# Side-chain recognition between a minibinder and a penicillinase repressor

The target, a penicillinase repressor from Flavobacterium: MKPIKTKVTPDQIMALEKLMEQLVDFKPTAISNKVVKSVLEDVADKIHVRYRKIIKSADLFNAKKTIGLELKYHEAASMHTFIQMSLPNIPKEEKAYNDLFKLSNDLHQKLI

The starting design, a 75-residue minibinder: PSEEEVVEILRYLKEEGGLSEEGFQKAKRYLYSKNYDALKELLKRYIIWLADSGEDVHKSVEKLMEVARYIRENQ

The two are predicted to dock like this:
């Protein structure tokens, strides 16, 4: 499978970092969702690296900056799944909802 | 956010996030005088310092993202 390449904004990385922290409380019973959790525990390290870079460069004040994110197909699929599972629990008026929704759509388009 | 909400964020950063009293007063002064370039530079220095602390700073960064949005909307 070819790697999935996407560009994310600082706001999207912030939303992803916060989302990845929720993996601790994600307690799946279905095997497919256990795979999602296992895959994303490794992906969380990639997200954290991007998060630290944005903070150390002060890029949070540059809303138009994009950061490259390269994921293996199964990593991108797991990310898309977890975002979809998480969106219903986020109020639609919150900024993080829109940031994750846009990323989810981009991942979906690249996965199909 | 509103200007008053930005002041409350700056106060939070002083009380919980390690922004000095001097930094807070300067930031308030820049905010009220609409000197957004100086406010941005002060907060950039602060966030870089905070990131080097090694602690979990997600709340302070979230709050700073709100201030960044305010600056963009009013500049």
């Amino acid at each position: 499978m070819k790697p999935i390449k996407t560009k994310v904004t600082p706001d999207q990385i912030m939303a992803l970092e916060k989302l990845m922290e929720q993996l601790v409380d994600f307690k799946p019973t279905a095997i497919s969702n256990k795979v999602v959790k296992s895959v994303l525990e490794d992906v969380a390290d990639k997200i954290h690296v991007r998060y630290r870079k944005i903070i150390k460069s002060a890029d949070l004040f540059n809303a138009k900056k994009t950061i490259g994110l390269e994921l293996k197909y199964h990593e991108a699929a797991s990310m898309h799944t977890f975002i979809q599972m998480s969106l219903p629990n986020i109020p639609k008026e919150e900024k993080a909802y829109n940031d994750l929704f846009k990323l989810s759509n981009d991942l979906h388009q690249k996965l199909i | 956010p509103s200007e008053e909400e930005v002041v409350e964020i700056l106060r939070y950063l002083k009380e919980e996030g390690g922004l000095s009293e001097e930094g807070f007063q300067k930031a308030k002064r820049y905010l009220y005088s609409k000197n957004y370039d100086a406010l941005k530079e002060l907060l950039k220095r602060y966030i870089i310092w905070l990131a080097d602390s090694g602690e979990d700073v997600h709340k302070s960064v979230e709050k700073l993202m709100e201030v960044a949005r305010y600056i963009r909307e009013n500049q």

The site on the target combines helical residues (D11, M14, A15, E17, K18, E21, H48, Y51, I55, K56 and D99) with loop residues (A58, L60, F61, A63 and K95). Every structure and outcome here is computed, with no experiment to confirm it. Each mutant is made from the best design so far and compared with it, beginning with the starting design, which has no reliably predicted position on the target.

## 1. L43Q

With L43Q, the binder is predicted to grip the target less well. The change replaces a hydrophobic side chain in binder helix 3 with a polar amide. Neither design can be placed reliably on the target, so contacts cannot explain the loss. L43 stays.

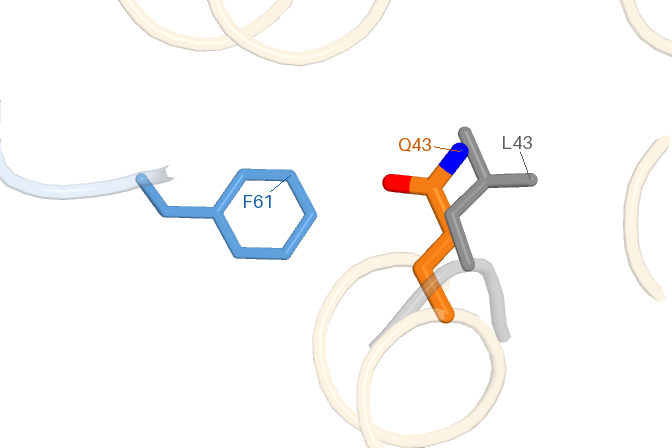
L43Q and target F61, with the old side chain in gray, the new one in orange and target residues in blue. Throughout, dashed lines are the polar contacts of just the one model drawn; the discussion ignores those that don't recur across predictions.

## 2. M65W

With M65W in place, the binder is expected to outbind the starting design. A defined complex now emerges, in which this helix 4 tryptophan lies against target P10, D11, M14, I54 and L60 and forms a hydrogen bond to D11. Indole offers a broad nonpolar face and an NH donor, which probably suits a hydrophobic patch bordered by a carboxylate. W65 is carried forward.

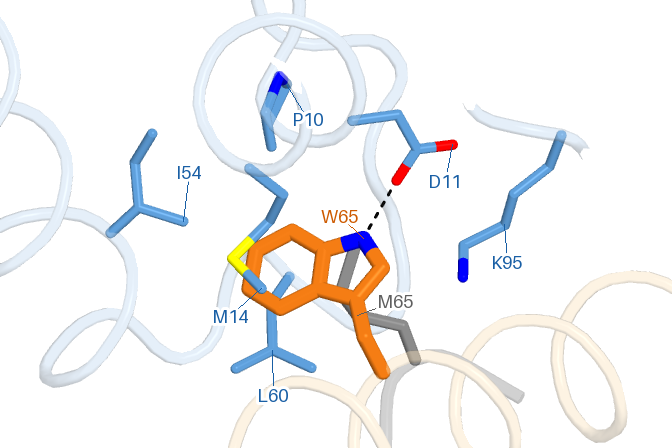
M65W with target P10, D11, M14, I54 and L60.

## 3. I47V

Relative to the best design so far, I47V leaves the predicted interaction about as strong. In helix 3, the isoleucine rests on target I55 and L60, whereas the shorter valine meets A58. Binder A51 loses a backbone hydrogen bond to target R52, and binder W65 loses touch with target P10 and L60. These contacts appear dispensable in this setting, but with no gain, I47 stays for now.

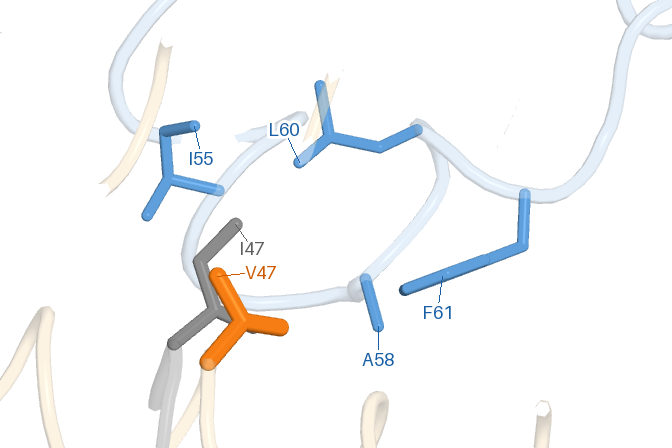
I47V with target I55, A58, L60 and F61.

## 4. L43Y

Predicted affinity after L43Y stands below that of the best design so far. Binder L43 now sits against target F61, and with tyrosine there the complex becomes uncertain. An aromatic partner for phenylalanine is chemically reasonable, but the rigid ring and its hydroxyl may fit this space less well than leucine. The change is dropped.

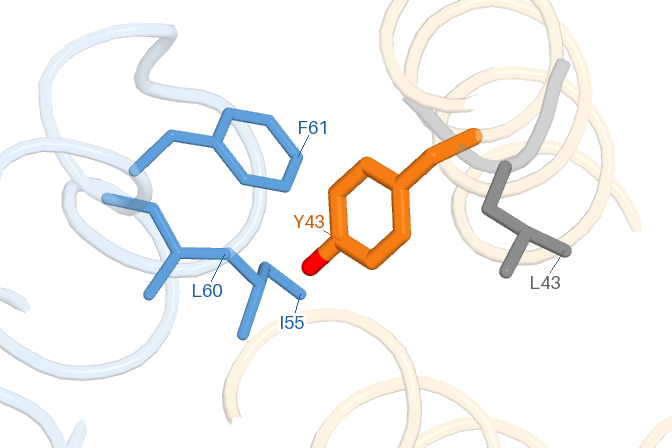
L43Y with target I55, L60 and F61.

## 5. D52W

Once D52W is introduced, the design becomes a weaker binder in the prediction. The helix 3 aspartate only grazes target K56, yet the tryptophan mutant has no dependable placement. So light a contact explains little, although losing a negative charge near the lysine or adding bulk could contribute. D52 is kept.

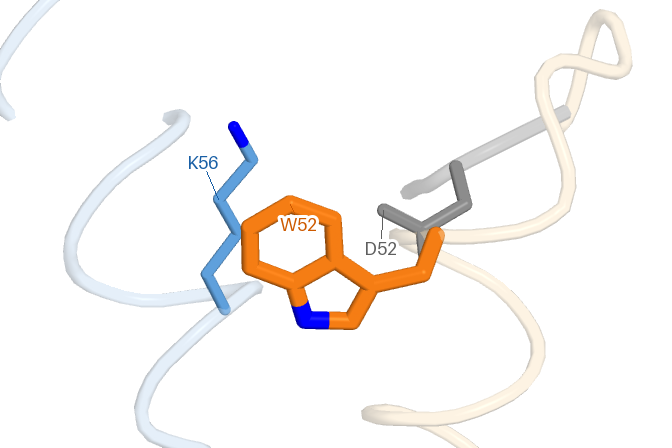
D52W with target K56.

## 6. K40F and I71W

The combined effect of K40F and I71W is computed to be unfavorable for binding. Binder K40 in helix 3 and I71 in helix 4 both touch target F61, and with both made aromatic, the binding arrangement is no longer well defined. Crowding around F61 is plausible, but either change could be responsible. Neither is retained.

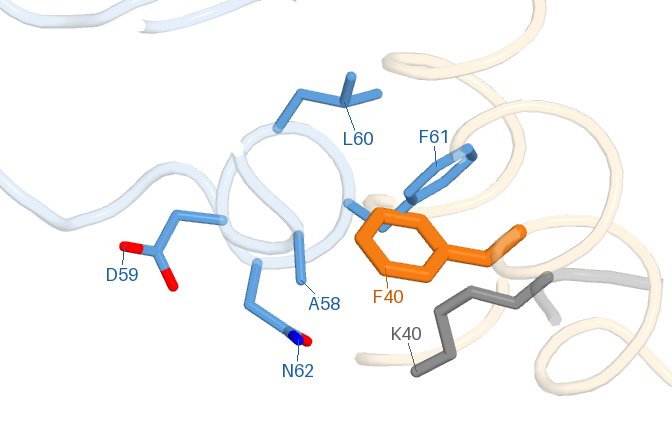
K40F, with the mutant laid onto the earlier design's pose, beside target A58, D59, L60, F61 and N62.

## 7. A68F

With A68F, the binder's predicted grip on the target is far worse. The alanine methyl group in helix 4 nestles against target L60 and F61, while the phenylalanine mutant cannot be positioned with confidence. An alanine that already reaches its partners implies a close approach of the backbone, which probably leaves no room for a ring. A68 stays.

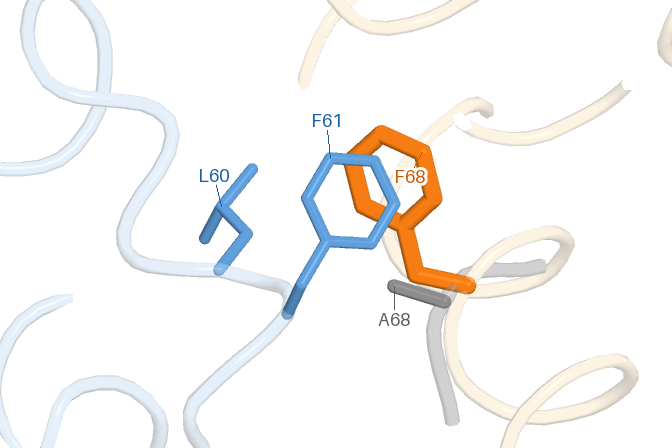
A68F with target L60 and F61.

## 8. W65Y

With W65Y in place, the binder is predicted to underperform the best design so far. Tryptophan spans target P10, D11, M14, I54 and L60, whereas tyrosine yields no trustworthy complex. Tyrosine is also aromatic and can donate a hydrogen bond, so the preference likely reflects the larger indole surface or the position of its donor relative to D11. W65 remains.

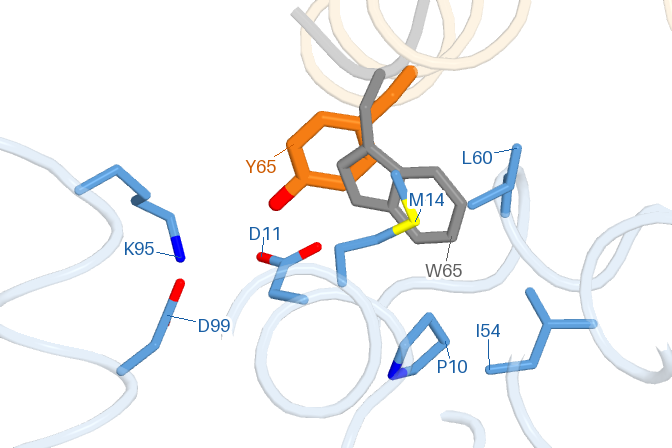
W65Y with target P10, D11, M14, I54 and L60.

## 9. A68M

Relative to the best design so far, A68M makes the predicted interaction weaker. The snug contact of alanine with target L60 and F61 again gives way to an uncertain complex. Flexible methionine costs less than rigid phenylalanine, but both results suggest that space is the limit here. The change is discarded.

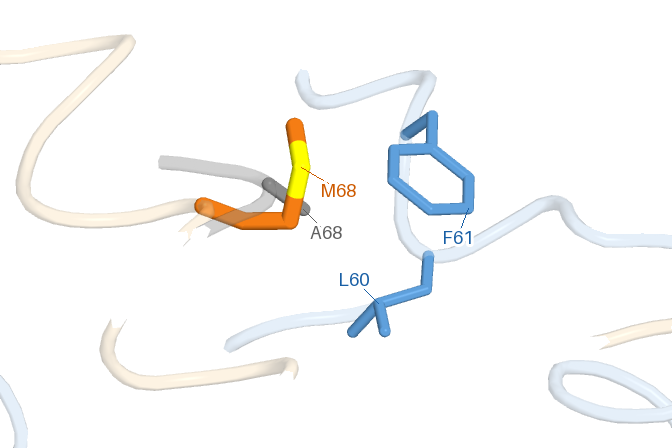
A68M with target L60 and F61.

## 10. R69W

Computed affinity after R69W stands above that of the best design so far. The helix 4 arginine only brushes target K95, whereas tryptophan lies against it. Binder I48 also reaches target A58, binder W65 trades target P10 for A15, and binder E62 comes close to the like-charged target E21. An indole can cover the aliphatic stem of a lysine, though the gain may owe as much to these wider adjustments. W69 is carried forward.

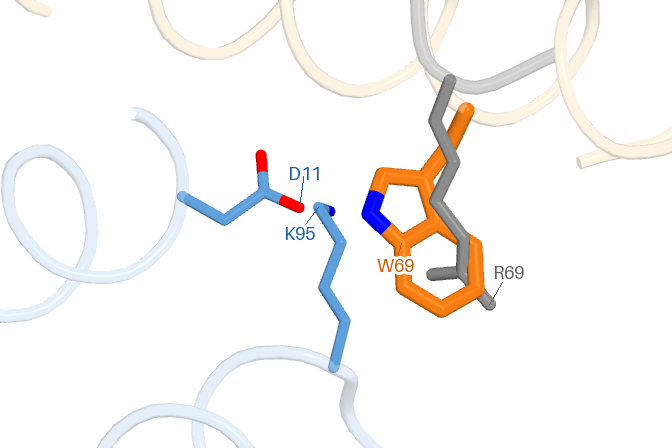
R69W with target D11 and K95.

## 11. I47S and H58K

Once I47S and H58K are introduced, the design is predicted to be a much tighter binder. In helix 3, I47 touches target I55, A58 and L60; serine keeps the A58 contact and forms a hydrogen bond to the backbone of I55. In helix 4, H58 lies against target E17, E21 and Y51, with hydrogen bonds to both glutamates; lysine forms salt bridges with them instead. Binder L64 also settles onto target L60 and F61, while binder I48 leaves target A58.

A small hydroxyl side chain may let the helix approach more closely, and a full positive charge should suit the acidic pair. Neither change is tested alone, so the gain belongs to the combination, and both are carried forward.

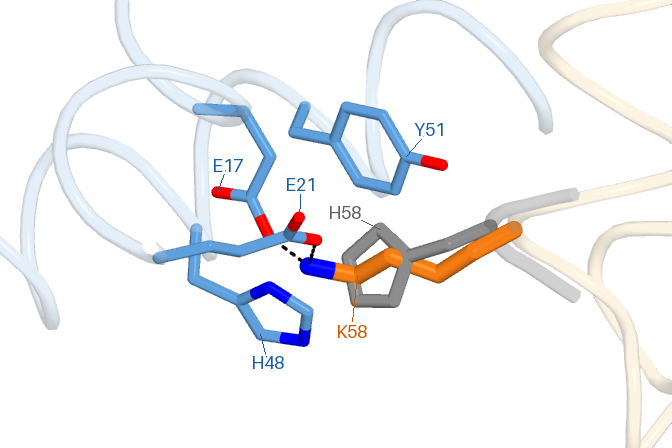
H58K with target E17, E21, H48 and Y51.

## 12. E62Y

The effect of E62Y is computed to be favorable for binding. The helix 4 glutamate holds a negative charge near target E21. Tyrosine instead lies along target M14, K18 and E21 and forms a hydrogen bond to E21. Replacing repulsion with packing and a donor group probably outweighs the nonpolar contacts lost between binder K58 and target E21 and between binder V61 and target M14. Y62 is carried forward.

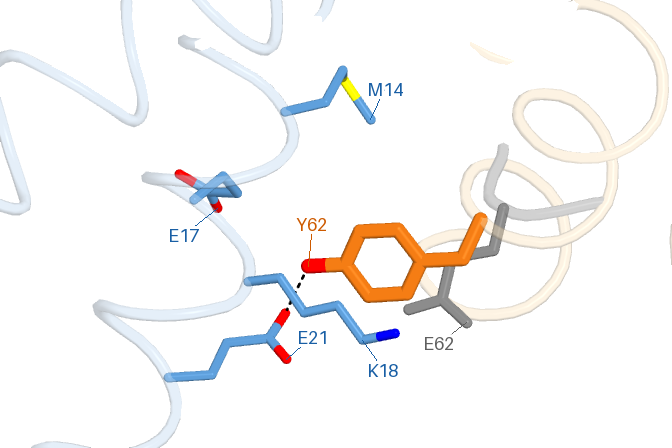
E62Y with target M14, E17, K18 and E21.

## 13. L43M

With L43M, the binder is expected to hold the target less firmly. Methionine touches target F61 just as leucine does, and binder I71 gains a contact with that ring, so the contacts do not account for the decline. Since glutamine and tyrosine also fare worse, the compact, branched, nonpolar shape of leucine may be what matters. L43 stays.

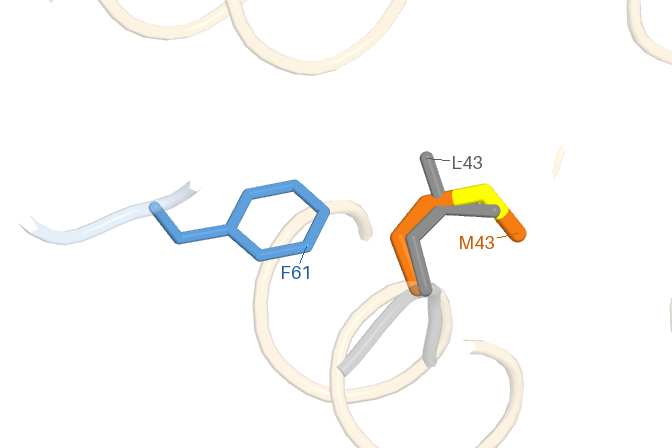
L43M with target F61.

## 14. R72Y

With R72Y in place, the binder appears to match the best design so far in predicted affinity. The helix 4 arginine forms a salt bridge with target D11, donates a hydrogen bond to the backbone of L60 and touches A63. Tyrosine keeps only the A63 contact. The polar links may add little net benefit, perhaps because water competes for them. R72 is retained.

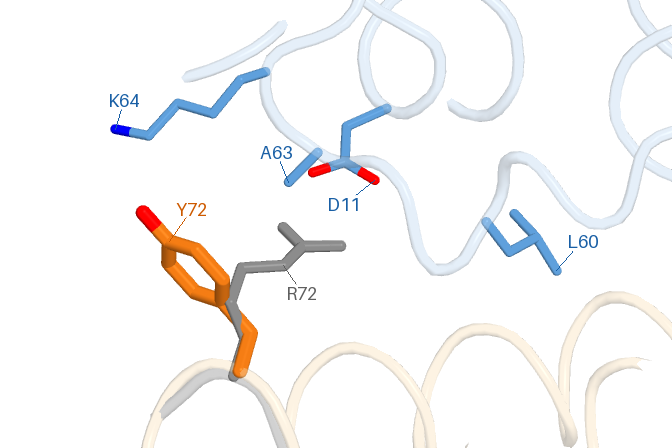
R72Y with target D11, L60, A63 and K64.

## 15. W69R

Relative to the best design so far, W69R makes the predicted interaction neither clearly stronger nor weaker. Tryptophan rests on target D11 and K95. The restored arginine also touches K95 and forms salt bridges with target D11 and D99, while binder E73 pairs with K95. Arginine lacked these links in the earlier design where tryptophan outperformed it, so the value of each residue seems to depend on the surrounding interface. W69 stays.

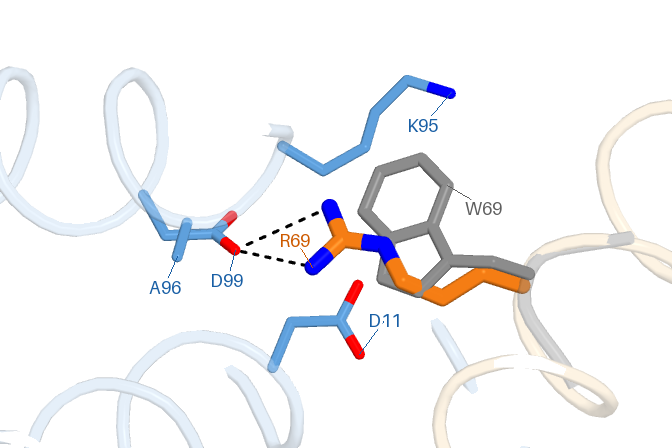
W69R with target D11, K95, A96 and D99.

## 16. I48D and A68I

Predicted affinity after I48D and A68I stands far below that of the best design so far. In helix 3, I48 skims target I55, K56 and A58, and aspartate skims only K56. Isoleucine at binder position 68 still meets target L60 and F61, but binder L64 loses both, and binder S47 no longer rests on target A58. Extra bulk at 68 may prop the surfaces apart, in keeping with the other substitutions there, though the new charge at 48 could also be costly. Both changes are dropped.

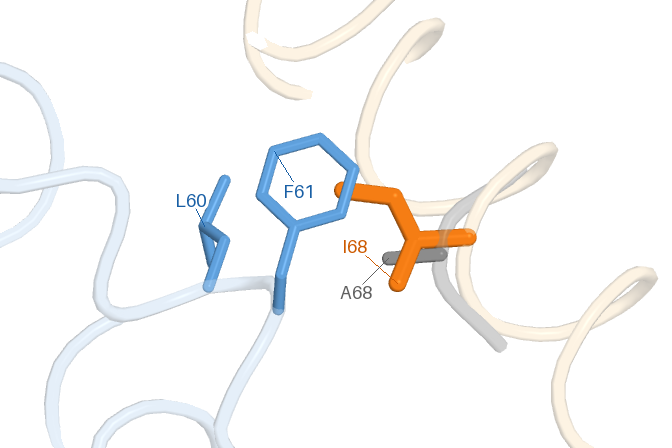
A68I with target L60 and F61.

## 17. A51L

Once A51L is introduced, the design is modelled as a far weaker binder. The helix 3 alanine fits against target I55 and K56. Leucine adds target R52, but binder S47 loses both its hydrogen bond to the I55 backbone and its contact with target A58. The larger side chain probably lifts this stretch of helix, gaining a local contact at its neighbor's expense. A51 is kept.

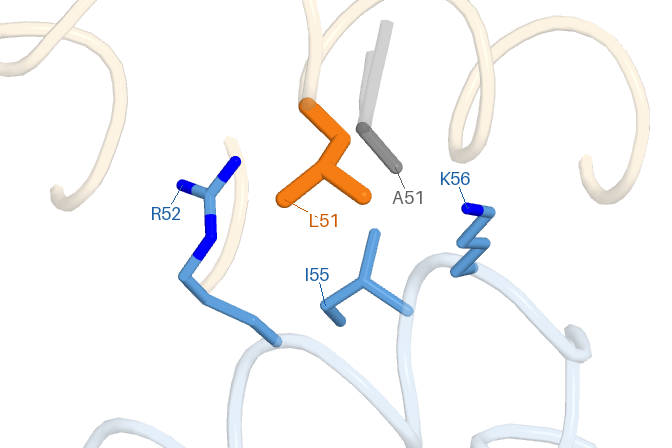
A51L with target R52, I55 and K56.

## 18. E66T

The effect of E66T is computed to be roughly neutral for binding. The helix 4 glutamate touches target K95, whereas the shorter threonine makes no consistent contact, and binder R72 comes near the like-charged K95. Neither difference seems to matter much, which suggests a peripheral position. E66 stays.

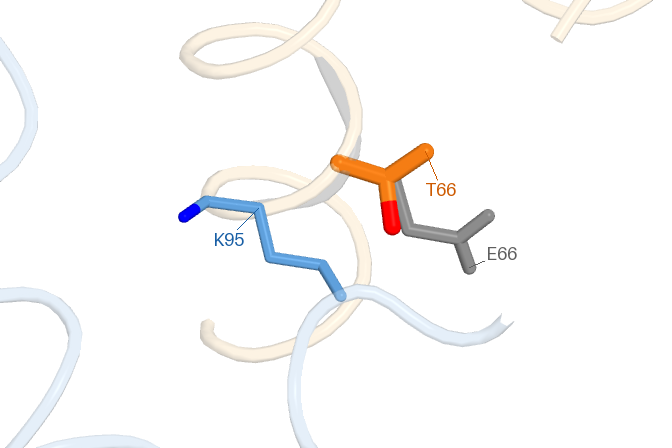
E66T with target K95.

## What the target wants from a binder

The best design overall is mutant 12: PSEEEVVEILRYLKEEGGLSEEGFQKAKRYLYSKNYDALKELLKRYSIWLADSGEDVKKSVYKLWEVAWYIRENQ

It carries I47S, H58K, E62Y, M65W and R69W, has a confidently modelled interface, and is predicted to bind far better than the starting design.

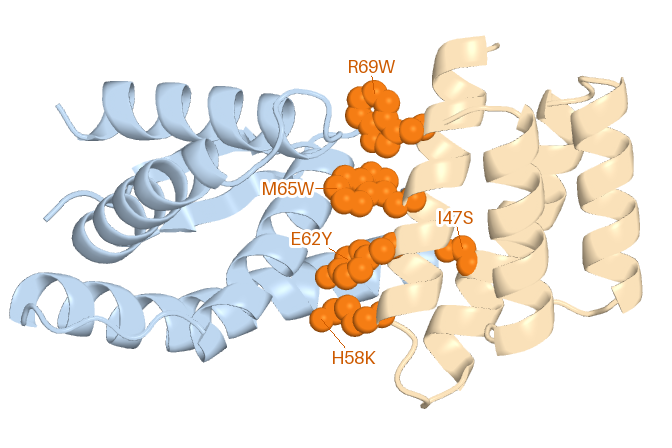
The whole final complex, with the target in pale blue, the binder in pale orange and the side chains that differ from the start as orange spheres.

The predictions favor tryptophan at binder position 65, covering target M14 and L60 and donating a hydrogen bond to D11. Beside the target's acidic E17 and E21, they favor tyrosine over glutamate at 62 and lysine at 58. The evidence for that lysine is shared with serine at 47, which bonds to the backbone of target I55.

Around target I55, L60 and F61, the predictions favor a close fit: alanine at binder positions 51 and 68 and leucine at 43, with binder V61 and L64 completing the nonpolar surface. Larger side chains at 51 or 68 are best avoided, as are tryptophan in place of binder D52, which finally pairs with target K56, and the combination of K40F and I71W.

Near target K95 and A63, the predictions allow more latitude. In the final interface, tryptophan or arginine serves about equally at binder position 69, arginine or tyrosine at 72, and glutamate or threonine at 66.